Engineer: This site on a colicin immunity protein from Gammaproteobacteria mixes an exposed strand edge, aromatic side chains and acidic loops. A binder has to cover the greasy parts without leaving polar groups buried and unpaired. Ours is an 88-residue minibinder.

The target sequence: MDEQLFYEKIGQLLIDAGPSDAKKIIARAELFAEGDGGSYEFDYFNKAGDLNWFDPDGRAVGDLTELLVQLRSHFVMNGLCAGEKAWSGCVVTLDVENIKINIEFKYDN

The starting binder: MKKEEIEKEIEKIIEIAKKKAEELGTPNSIYYDKEARVVNLQVVFDGIRIPTKPMFFKETEKAEKKVLKDVKEFLKALEEYEKKIKKQ

Modelled complex:
């Protein structure tokens, strides 16, 4: 799967799982090293510009974990990691209005 | 501890934490969705939002033990907050 397709699927998942009045969605992910889970913080900015947290459906959390684990495997398979270890987490920022997604990857020491 | 025992302990701790957050009157979203395999541990203390972590986990010993540890730490933090407000 091409990296762009991962981003499109993650973005659509967050739109579907997020509040209907969200203008910007932020998902902060930490993946388990074994790829057998993940933990998250979900926030959004509403149309008035207020920051709130939200509580996505559990199925969406599981689907997001699967997508991110697959993306991490893609990075490993293609030698895209910044160091000896794969990234441990990421911050996904989605601009809902402009349909722009940014993923900042985090590496542990 | 067997996998079934770990999952039962997670459920038990989540129920205790949910009840305590409700008694403290804190805004919260605390639950364990067994079908989705998600634990949600979100609470607000004194108007300060403390981001906590929805966690998805597969049926592996490592993942279940990690989640159990995290829910225990969450309950401990909630109990410490309760002590602080009762001292005032």
């Amino acid at each position: 799967m091409d990296e762009q397709l991962f981003y499109e699927k993650i973005g659509q998942l967050l739109i579907d799982a997020g509040p209907s009045d969200a203008k910007k969605i932020i998902a902060r992910a930490e993946l388990f090293a074994e790829g057998d889970g993940g933990s998250y913080e979900f926030d959004y900015f509403n149309k008035a510009g207020d920051l709130n947290w939200f509580d996505p459906d559990g199925r969406a959390v599981g689907d997001l974990t699967e997508l991110l684990v697959q993306l991490r495997s893609h990075f490993v398979m293609n030698g895209l990691c910044a160091g000896e270890k794969a990234w441990s987490g990421c911050v996904v920022t989605l601009d809902v209005e402009n349909i722009k997604i940014n993923i900042e990857f985090k590496y542990d020491n | 501890m067997k996998k079934e025992e770990i999952e039962k302990e997670i459920e038990k701790i989540i129920e205790i934490a949910k009840k305590k957050a409700e008694e403290l009157g804190t805004p919260n979203s605390i639950y364990y969705d067994k079908e989705a395999r998600v634990v949600n541990l979100q609470v607000v203390f004194d108007g300060i939002r403390i981001p906590t972590k929805p966690m998805f986990f597969k049926e592996t010993e490592k993942a279940e033990k990690k989640v159990l540890k995290d829910v225990k730490e969450f309950l401990k933090a909630l109990e410490e907050y309760e002590k602080k407000i009762k001292k005032q």

Analyst: Every structure and outcome here is computed, with no measurement behind it. The starting binder's third strand pairs with the backbone of target Gly38 and Tyr40. Its first two strands reach target Trp53 and Asp55, and its second helix lies against target Phe32 and Glu34.

Engineer: All swaps are in the binder, and each variant is compared with the parent, the best design so far. What do threonine in place of Asn28 and methionine in place of Ala63 do to binding?

Analyst: Predicted binding decreases. Binder Asn28 has no lasting contact, while Ala63 sits against target Phe32 and Asp36. Methionine may be too long for that space, but the variant has no reliable docked structure to check.

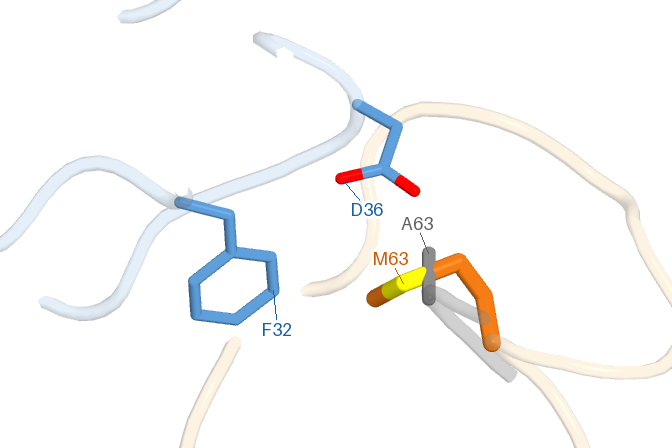
Methionine in place of Ala63 near target Phe32 and Asp36, with the old side chain gray, the new orange and target residues blue. Throughout, dashed lines are the polar contacts of just the one model drawn; the text counts only contacts that most of the models share.

Engineer: Do isoleucine in place of Pro27 and valine in place of Pro54 make a better or worse binder?

Analyst: A far better one, by prediction, and it becomes the parent. Valine keeps the backbone hydrogen bond to target Tyr40 and the packing on Phe42, and adds Val61. Position 27 still has no regular partner. Binder Phe56 and Val67 gain nonpolar contacts, though Arg49 and Pro51 lose their hold. Both swaps replace proline with a residue suited to strands, so either may steady the sheet.

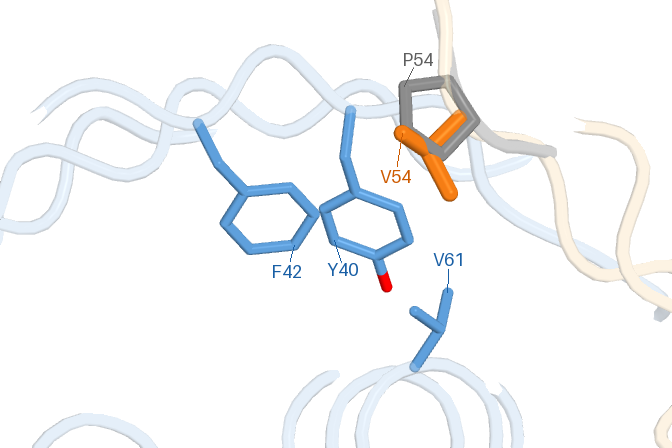
Valine in place of Pro54, with target Tyr40, Phe42 and Val61.

Engineer: Are methionine in place of Ser29 and threonine in place of Met55 likely to hurt?

Analyst: No, predicted binding stays about the same, and the parent stands. Position 29 loses its hydrogen bond to target Asp55, but binder Tyr31 gains one, and threonine bonds to target Ser39 and touches Phe32. These changes may cancel.

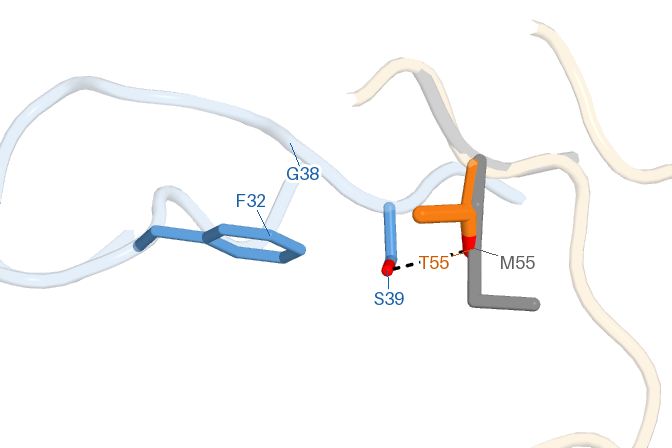
Threonine in place of Met55, with target Phe32, Gly38 and Ser39.

Engineer: How does binding respond to leucine in place of both Gln42 and Val54, with arginine in place of both Lys58 and Thr60?

Analyst: It is predicted to fall sharply. Leu42 still rests on target Trp53, Leu54 reaches more neighbors, and Arg58 adds a salt bridge to target Glu66. However, Thr60's hydrogen bond to target Asp36 disappears, and binder Val38 and Phe56 leave target Val61. The larger Leu54 may be displacing them.

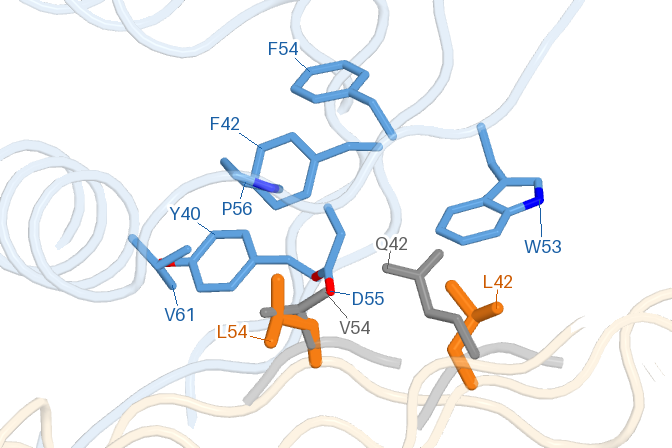
Leucine in place of both Val54 and Gln42, with target Tyr40, Phe42, Trp53 and Val61.

Engineer: Is the binder better or worse with serine in place of Lys2 and phenylalanine in place of Met55?

Analyst: Worse, as modelled. Position 2 makes no sustained contact either way, and phenylalanine keeps target Ser39 while adding Phe32. The contacts don't explain the loss.

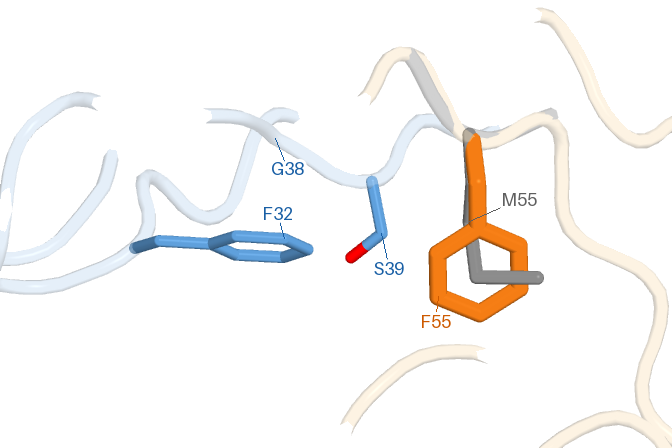
Phenylalanine in place of Met55, with target Phe32, Gly38 and Ser39.

Engineer: Would glutamine in place of Phe56 and asparagine in place of Lys58 harm the interaction?

Analyst: Yes, the predicted harm is large. Both backbone hydrogen bonds survive, and glutamine even bonds to target Thr65. But the surface at target Val61 and Gly62 is nonpolar, and an amide is plausibly a poorer cover for it than an aromatic ring. The asparagine may also contribute.

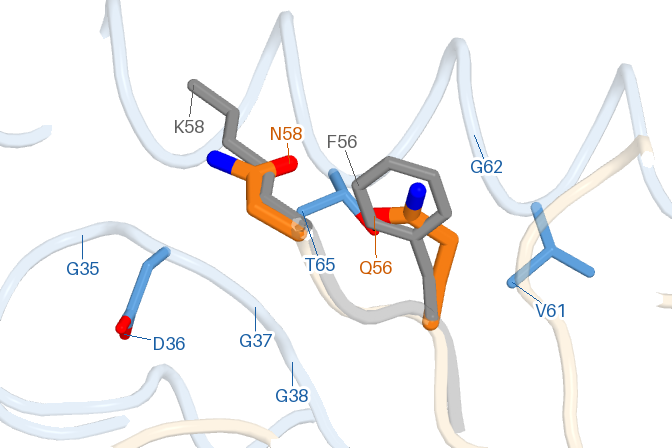
Glutamine in place of Phe56 and asparagine in place of Lys58, with target Asp36, Gly62 and Thr65.

Engineer: What is the effect of arginine in place of both Ser29 and Asn40, glutamine in place of Val54 and lysine in place of Ala63?

Analyst: A large decrease in expected binding. No dependable complex emerges. In the parent, Ser29 and Asn40 hydrogen-bond to target Asp55, while Val54 and Ala63 meet aromatic rings. Long polar side chains may not fit these spots, even where their charge complements the target's.

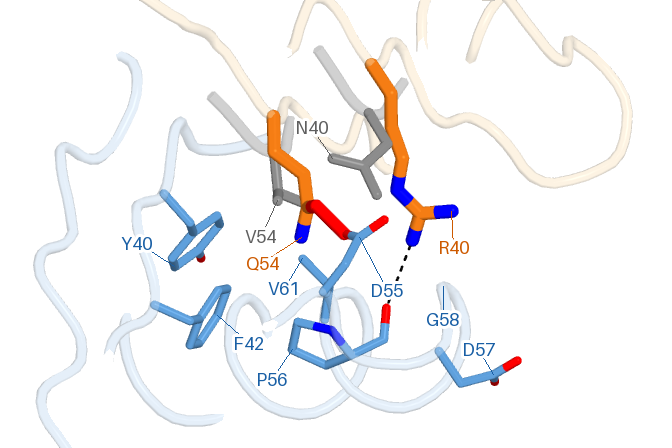
Glutamine in place of Val54 and arginine in place of Asn40, with target Phe42, Asp55 and Val61.

Engineer: Do isoleucine in place of Thr52 and phenylalanine in place of Lys53 give a better or worse binder?

Analyst: A worse one, by prediction. Old and new residues alike only graze the target strand from Ser39 to Glu41. The added hydrophobic surface seems to find little to cover, though the contacts show no clear cause.

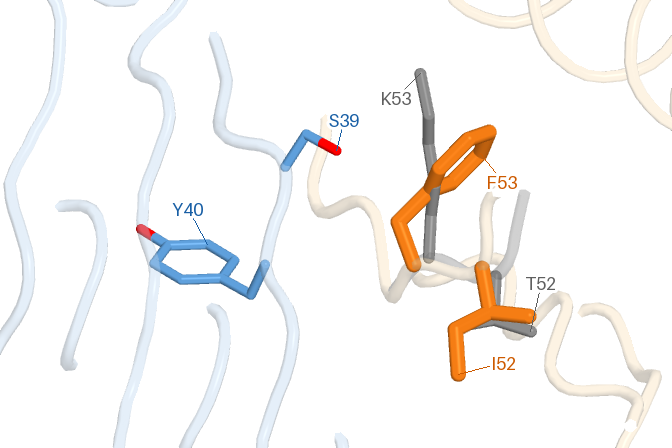
Phenylalanine in place of Lys53 and isoleucine in place of Thr52, with target Ser39 and Tyr40.

Engineer: Should leucine in place of Val39 and phenylalanine in place of Met55 hurt?

Analyst: Yes, they are predicted to. Binder position 39 has no stable contact, and 55 still lies on target Ser39. Binder Arg49 gains a salt bridge to target Asp43 but nears the like charge of target Arg28. Phe55 recurs in a weaker variant, which makes it suspect without isolating it.

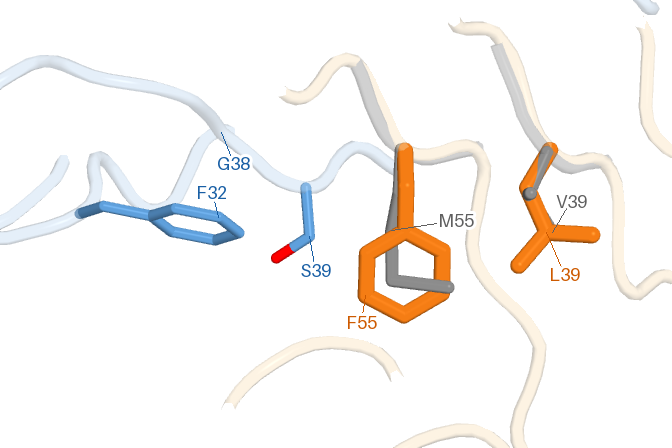
Phenylalanine in place of Met55 and leucine in place of Val39, with target Phe32 and Ser39.

Engineer: Which way does binding move with arginine in place of Tyr31 and asparagine in place of Ala36?

Analyst: Computed binding increases, and this becomes the parent. Tyrosine only brushes target Asp55, whereas arginine forms a salt bridge with it. Asparagine keeps target Gly58 and extends to Arg59. Charge pairing and wider coverage could both help.

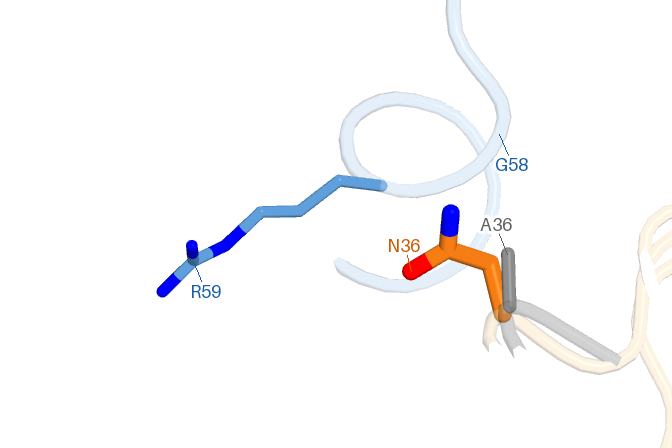
Asparagine in place of Ala36, with target Gly58 and Arg59.

Engineer: Take serine in place of Asn40, isoleucine in place of Gln42, glutamate in place of Val44 and methionine in place of Phe57. Better or worse?

Analyst: A better binder in the prediction, so all four carry forward. Serine preserves the hydrogen bond to target Asp55, isoleucine lies against target Trp53 and Asp55, and glutamate adds a hydrogen bond to that tryptophan. Position 57 stays marginal, and binder Phe56 loses target Val61. Tryptophan offers both a greasy face and a polar NH, so the new pair at 42 and 44 may suit it.

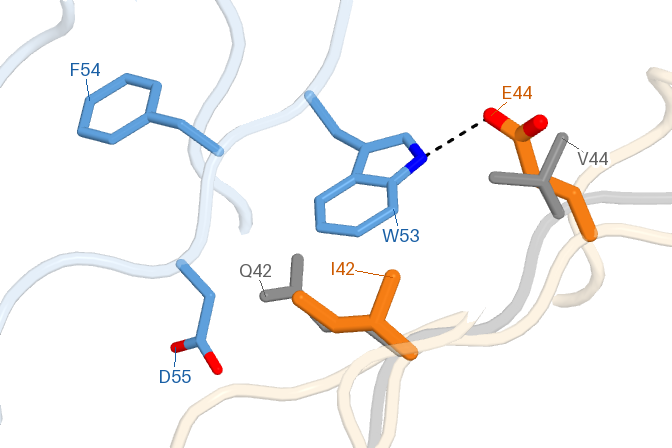
Isoleucine in place of Gln42 and glutamate in place of Val44, with target Trp53, Phe54 and Asp55.

Engineer: Is there harm in alanine in place of Asn36, threonine in place of Ser40, glutamine in place of Ile42 and serine in place of Glu44?

Analyst: No, the modelled interaction holds about level, and the parent stays. Position 36 loses target Arg59, and 40 loses its bond to target Asp55. Perhaps in compensation, glutamine bonds to the backbone of target Phe54, while serine keeps the bond to Trp53.

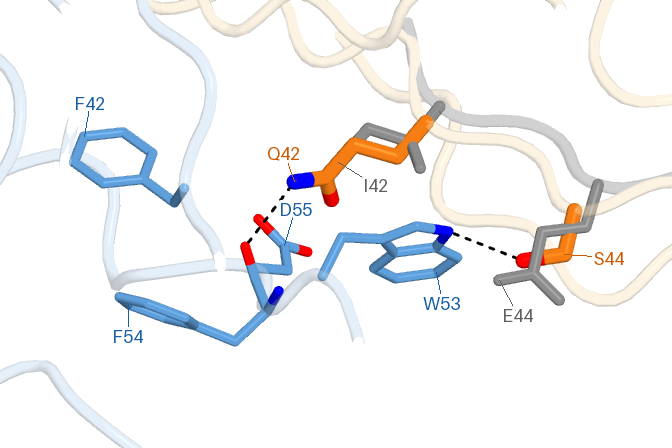
Glutamine in place of Ile42 and serine in place of Glu44, with target Trp53, Phe54 and Asp55.

Engineer: How would you classify leucine in place of both Met55 and Lys86?

Analyst: Predicted binding is essentially unchanged, so neither is kept. Leu55 rests on target Ser39 as methionine does, and position 86 has no regular partner.

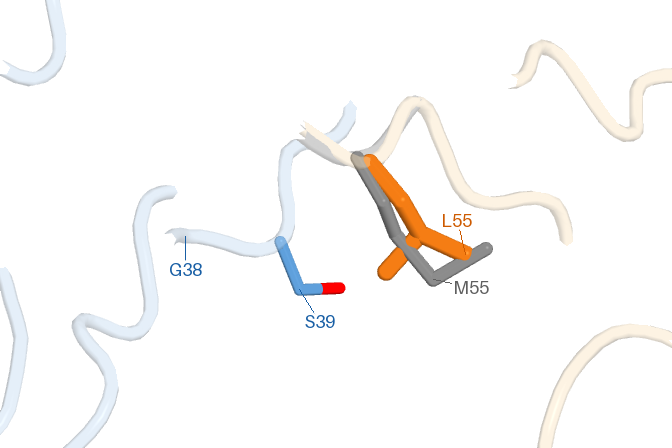
Leucine in place of Met55, with target Gly38 and Ser39.

Engineer: What kind of binder comes of threonine in place of Asp33 and asparagine in place of Ser40?

Analyst: A far worse one is predicted, with no trustworthy placement on the target. In the parent, Asp33 skims target Gly58 and Ser40 bonds to target Asp55. Earlier parents make that bond with Asn40, so suspicion falls on Thr33, or on asparagine's fit among its new neighbors.

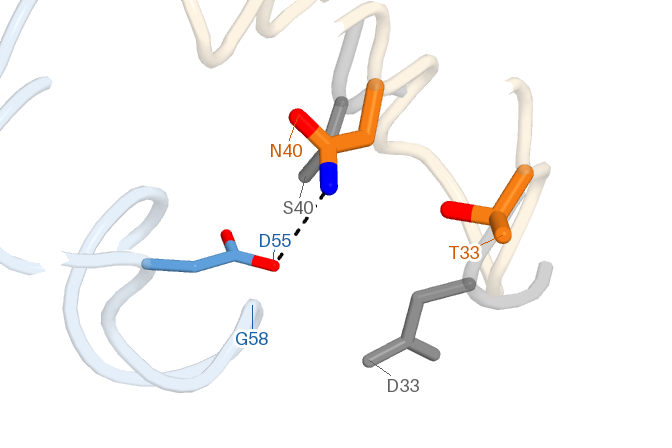
Asparagine in place of Ser40 and threonine in place of Asp33, with target Asp55 and Gly58.

Engineer: Would tryptophan in place of Ile27, lysine in place of Arg49, phenylalanine in place of Val54 and arginine in place of Lys62 hurt?

Analyst: Yes, weaker binding is expected. Trp27 meets target Trp53, Phe54 spreads over more residues, and Arg62 adds a salt bridge to target Asp36. Yet position 49 loses its bridges to target Glu41 and Asp43, binder Ser29 loses packing, and Arg31 loses a hydrogen bond to target Pro56. The ring at 54 may crowd that loop.

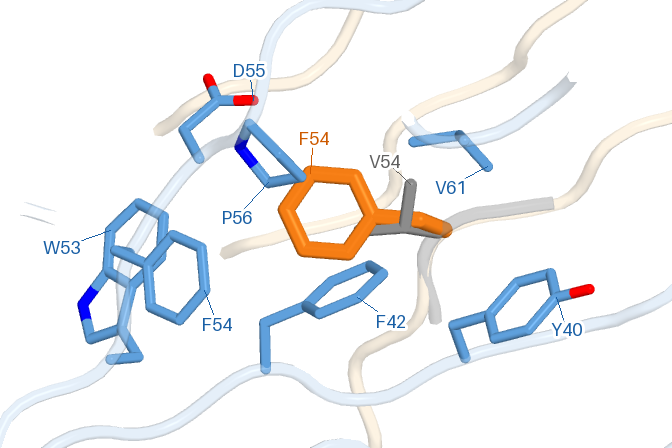
Phenylalanine in place of Val54, with target Tyr40, Phe42, Trp53, Asp55 and Pro56.

Engineer: Does binding rise or fall with valine in place of Arg49 and tryptophan in place of Phe56?

Analyst: It is about unchanged as computed, and the parent remains. Tryptophan still covers target Gly62 and Thr65 and adds Asp36 and Gly37. Arg49's salt bridges go, and binder Thr60 and Ala63 also give up contacts. Either those interactions matter little or the larger ring offsets them.

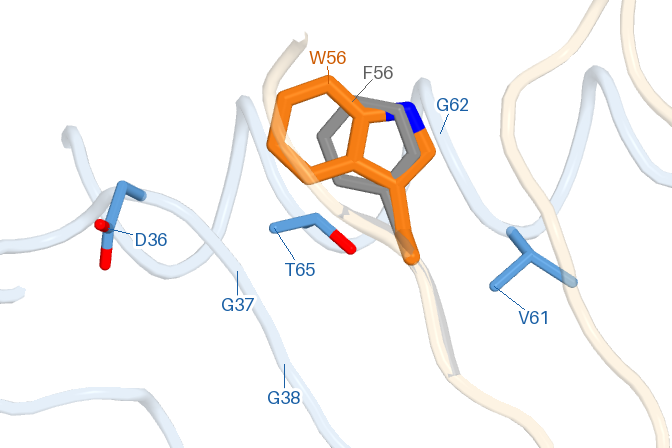
Tryptophan in place of Phe56, with target Asp36, Gly37, Gly62 and Thr65.

Engineer: Do lysine in place of Arg31 and glycine in place of Ile42 improve or worsen the binder?

Analyst: Neither; it is predicted to be comparable, and they are not adopted. Lysine retains the salt bridge to target Asp55 without the bond to Pro56. Glycine hardly reaches target Trp53, but binder Thr52 now meets that ring, possibly making up the difference.

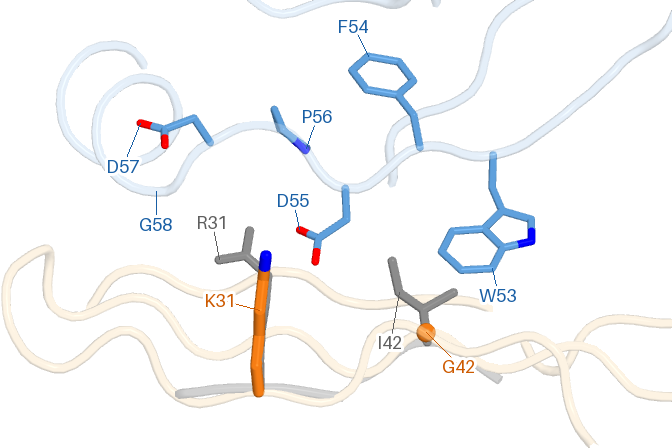
Lysine in place of Arg31 and glycine in place of Ile42, with target Trp53, Asp55 and Pro56.

Engineer: Are histidine in place of Asn36, alanine in place of Glu44, glutamate in place of Val54 and tyrosine in place of Lys62 likely to hurt?

Analyst: Yes, modelled binding weakens. Histidine keeps the same partners, but Glu54 loses target Val61 and brings a negative charge near target Asp55. Glu44's hydrogen bond to target Trp53 and Lys62's salt bridge to target Glu34 also vanish, so repulsion is only one candidate.

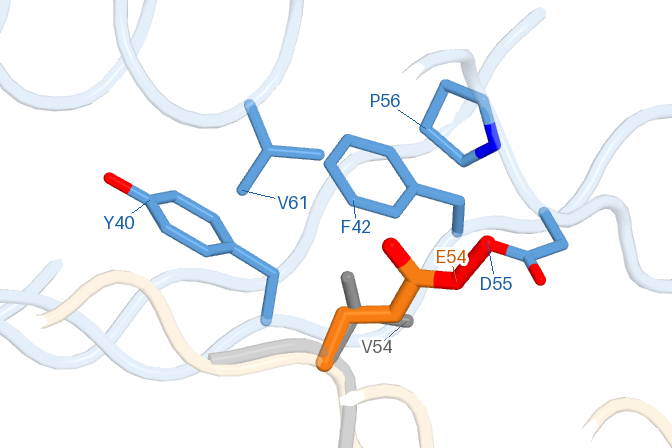
Glutamate in place of Val54, with target Phe42, Asp55 and Val61.

Engineer: Which design is best overall?

Analyst: The current parent, carrying Ile27, Arg31, Asn36, Ser40, Ile42, Glu44, Val54 and Met57. It is predicted to bind far better than the start, with a confidently modelled interface.

Its sequence: MKKEEIEKEIEKIIEIAKKKAEELGTINSIRYDKENRVVSLIVEFDGIRIPTKVMFMKETEKAEKKVLKDVKEFLKALEEYEKKIKKQ

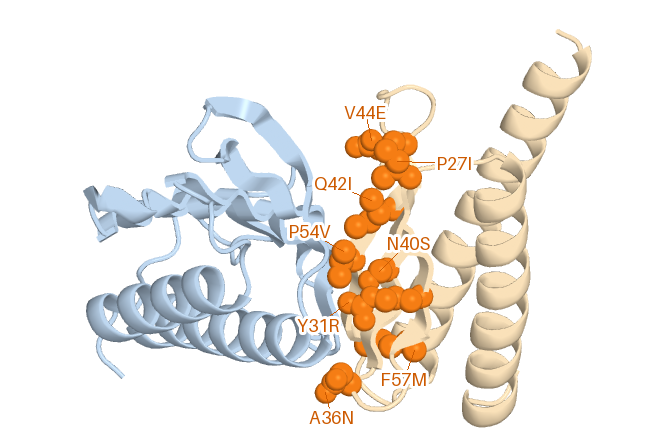
The final complex, with the target pale blue, the binder pale orange and side chains that differ from the start as orange spheres.

Engineer: What does this target want from a binder?

Analyst: The predictions favor a backbone that pairs with target Tyr40, Gly38 and Asp36 through binder positions 54, 56 and 58. Since the swaps come in groups, side-chain preferences are inferences. They point to compact, nonpolar valine at 54 against target Phe42 and Val61, and an aromatic ring at 56 over target Gly62 and Thr65. Target Asp55 suits a positive charge at binder 31 with small hydrogen-bonding neighbors at 29 and 40, while target Trp53 accepts several combinations at binder 42 and 44.

The predictions disfavor variants with strand prolines at 27 and 54, larger or polar residues at 54, phenylalanine at 55, glutamine at 56, or a long side chain at 63, where alanine fits against target Phe32.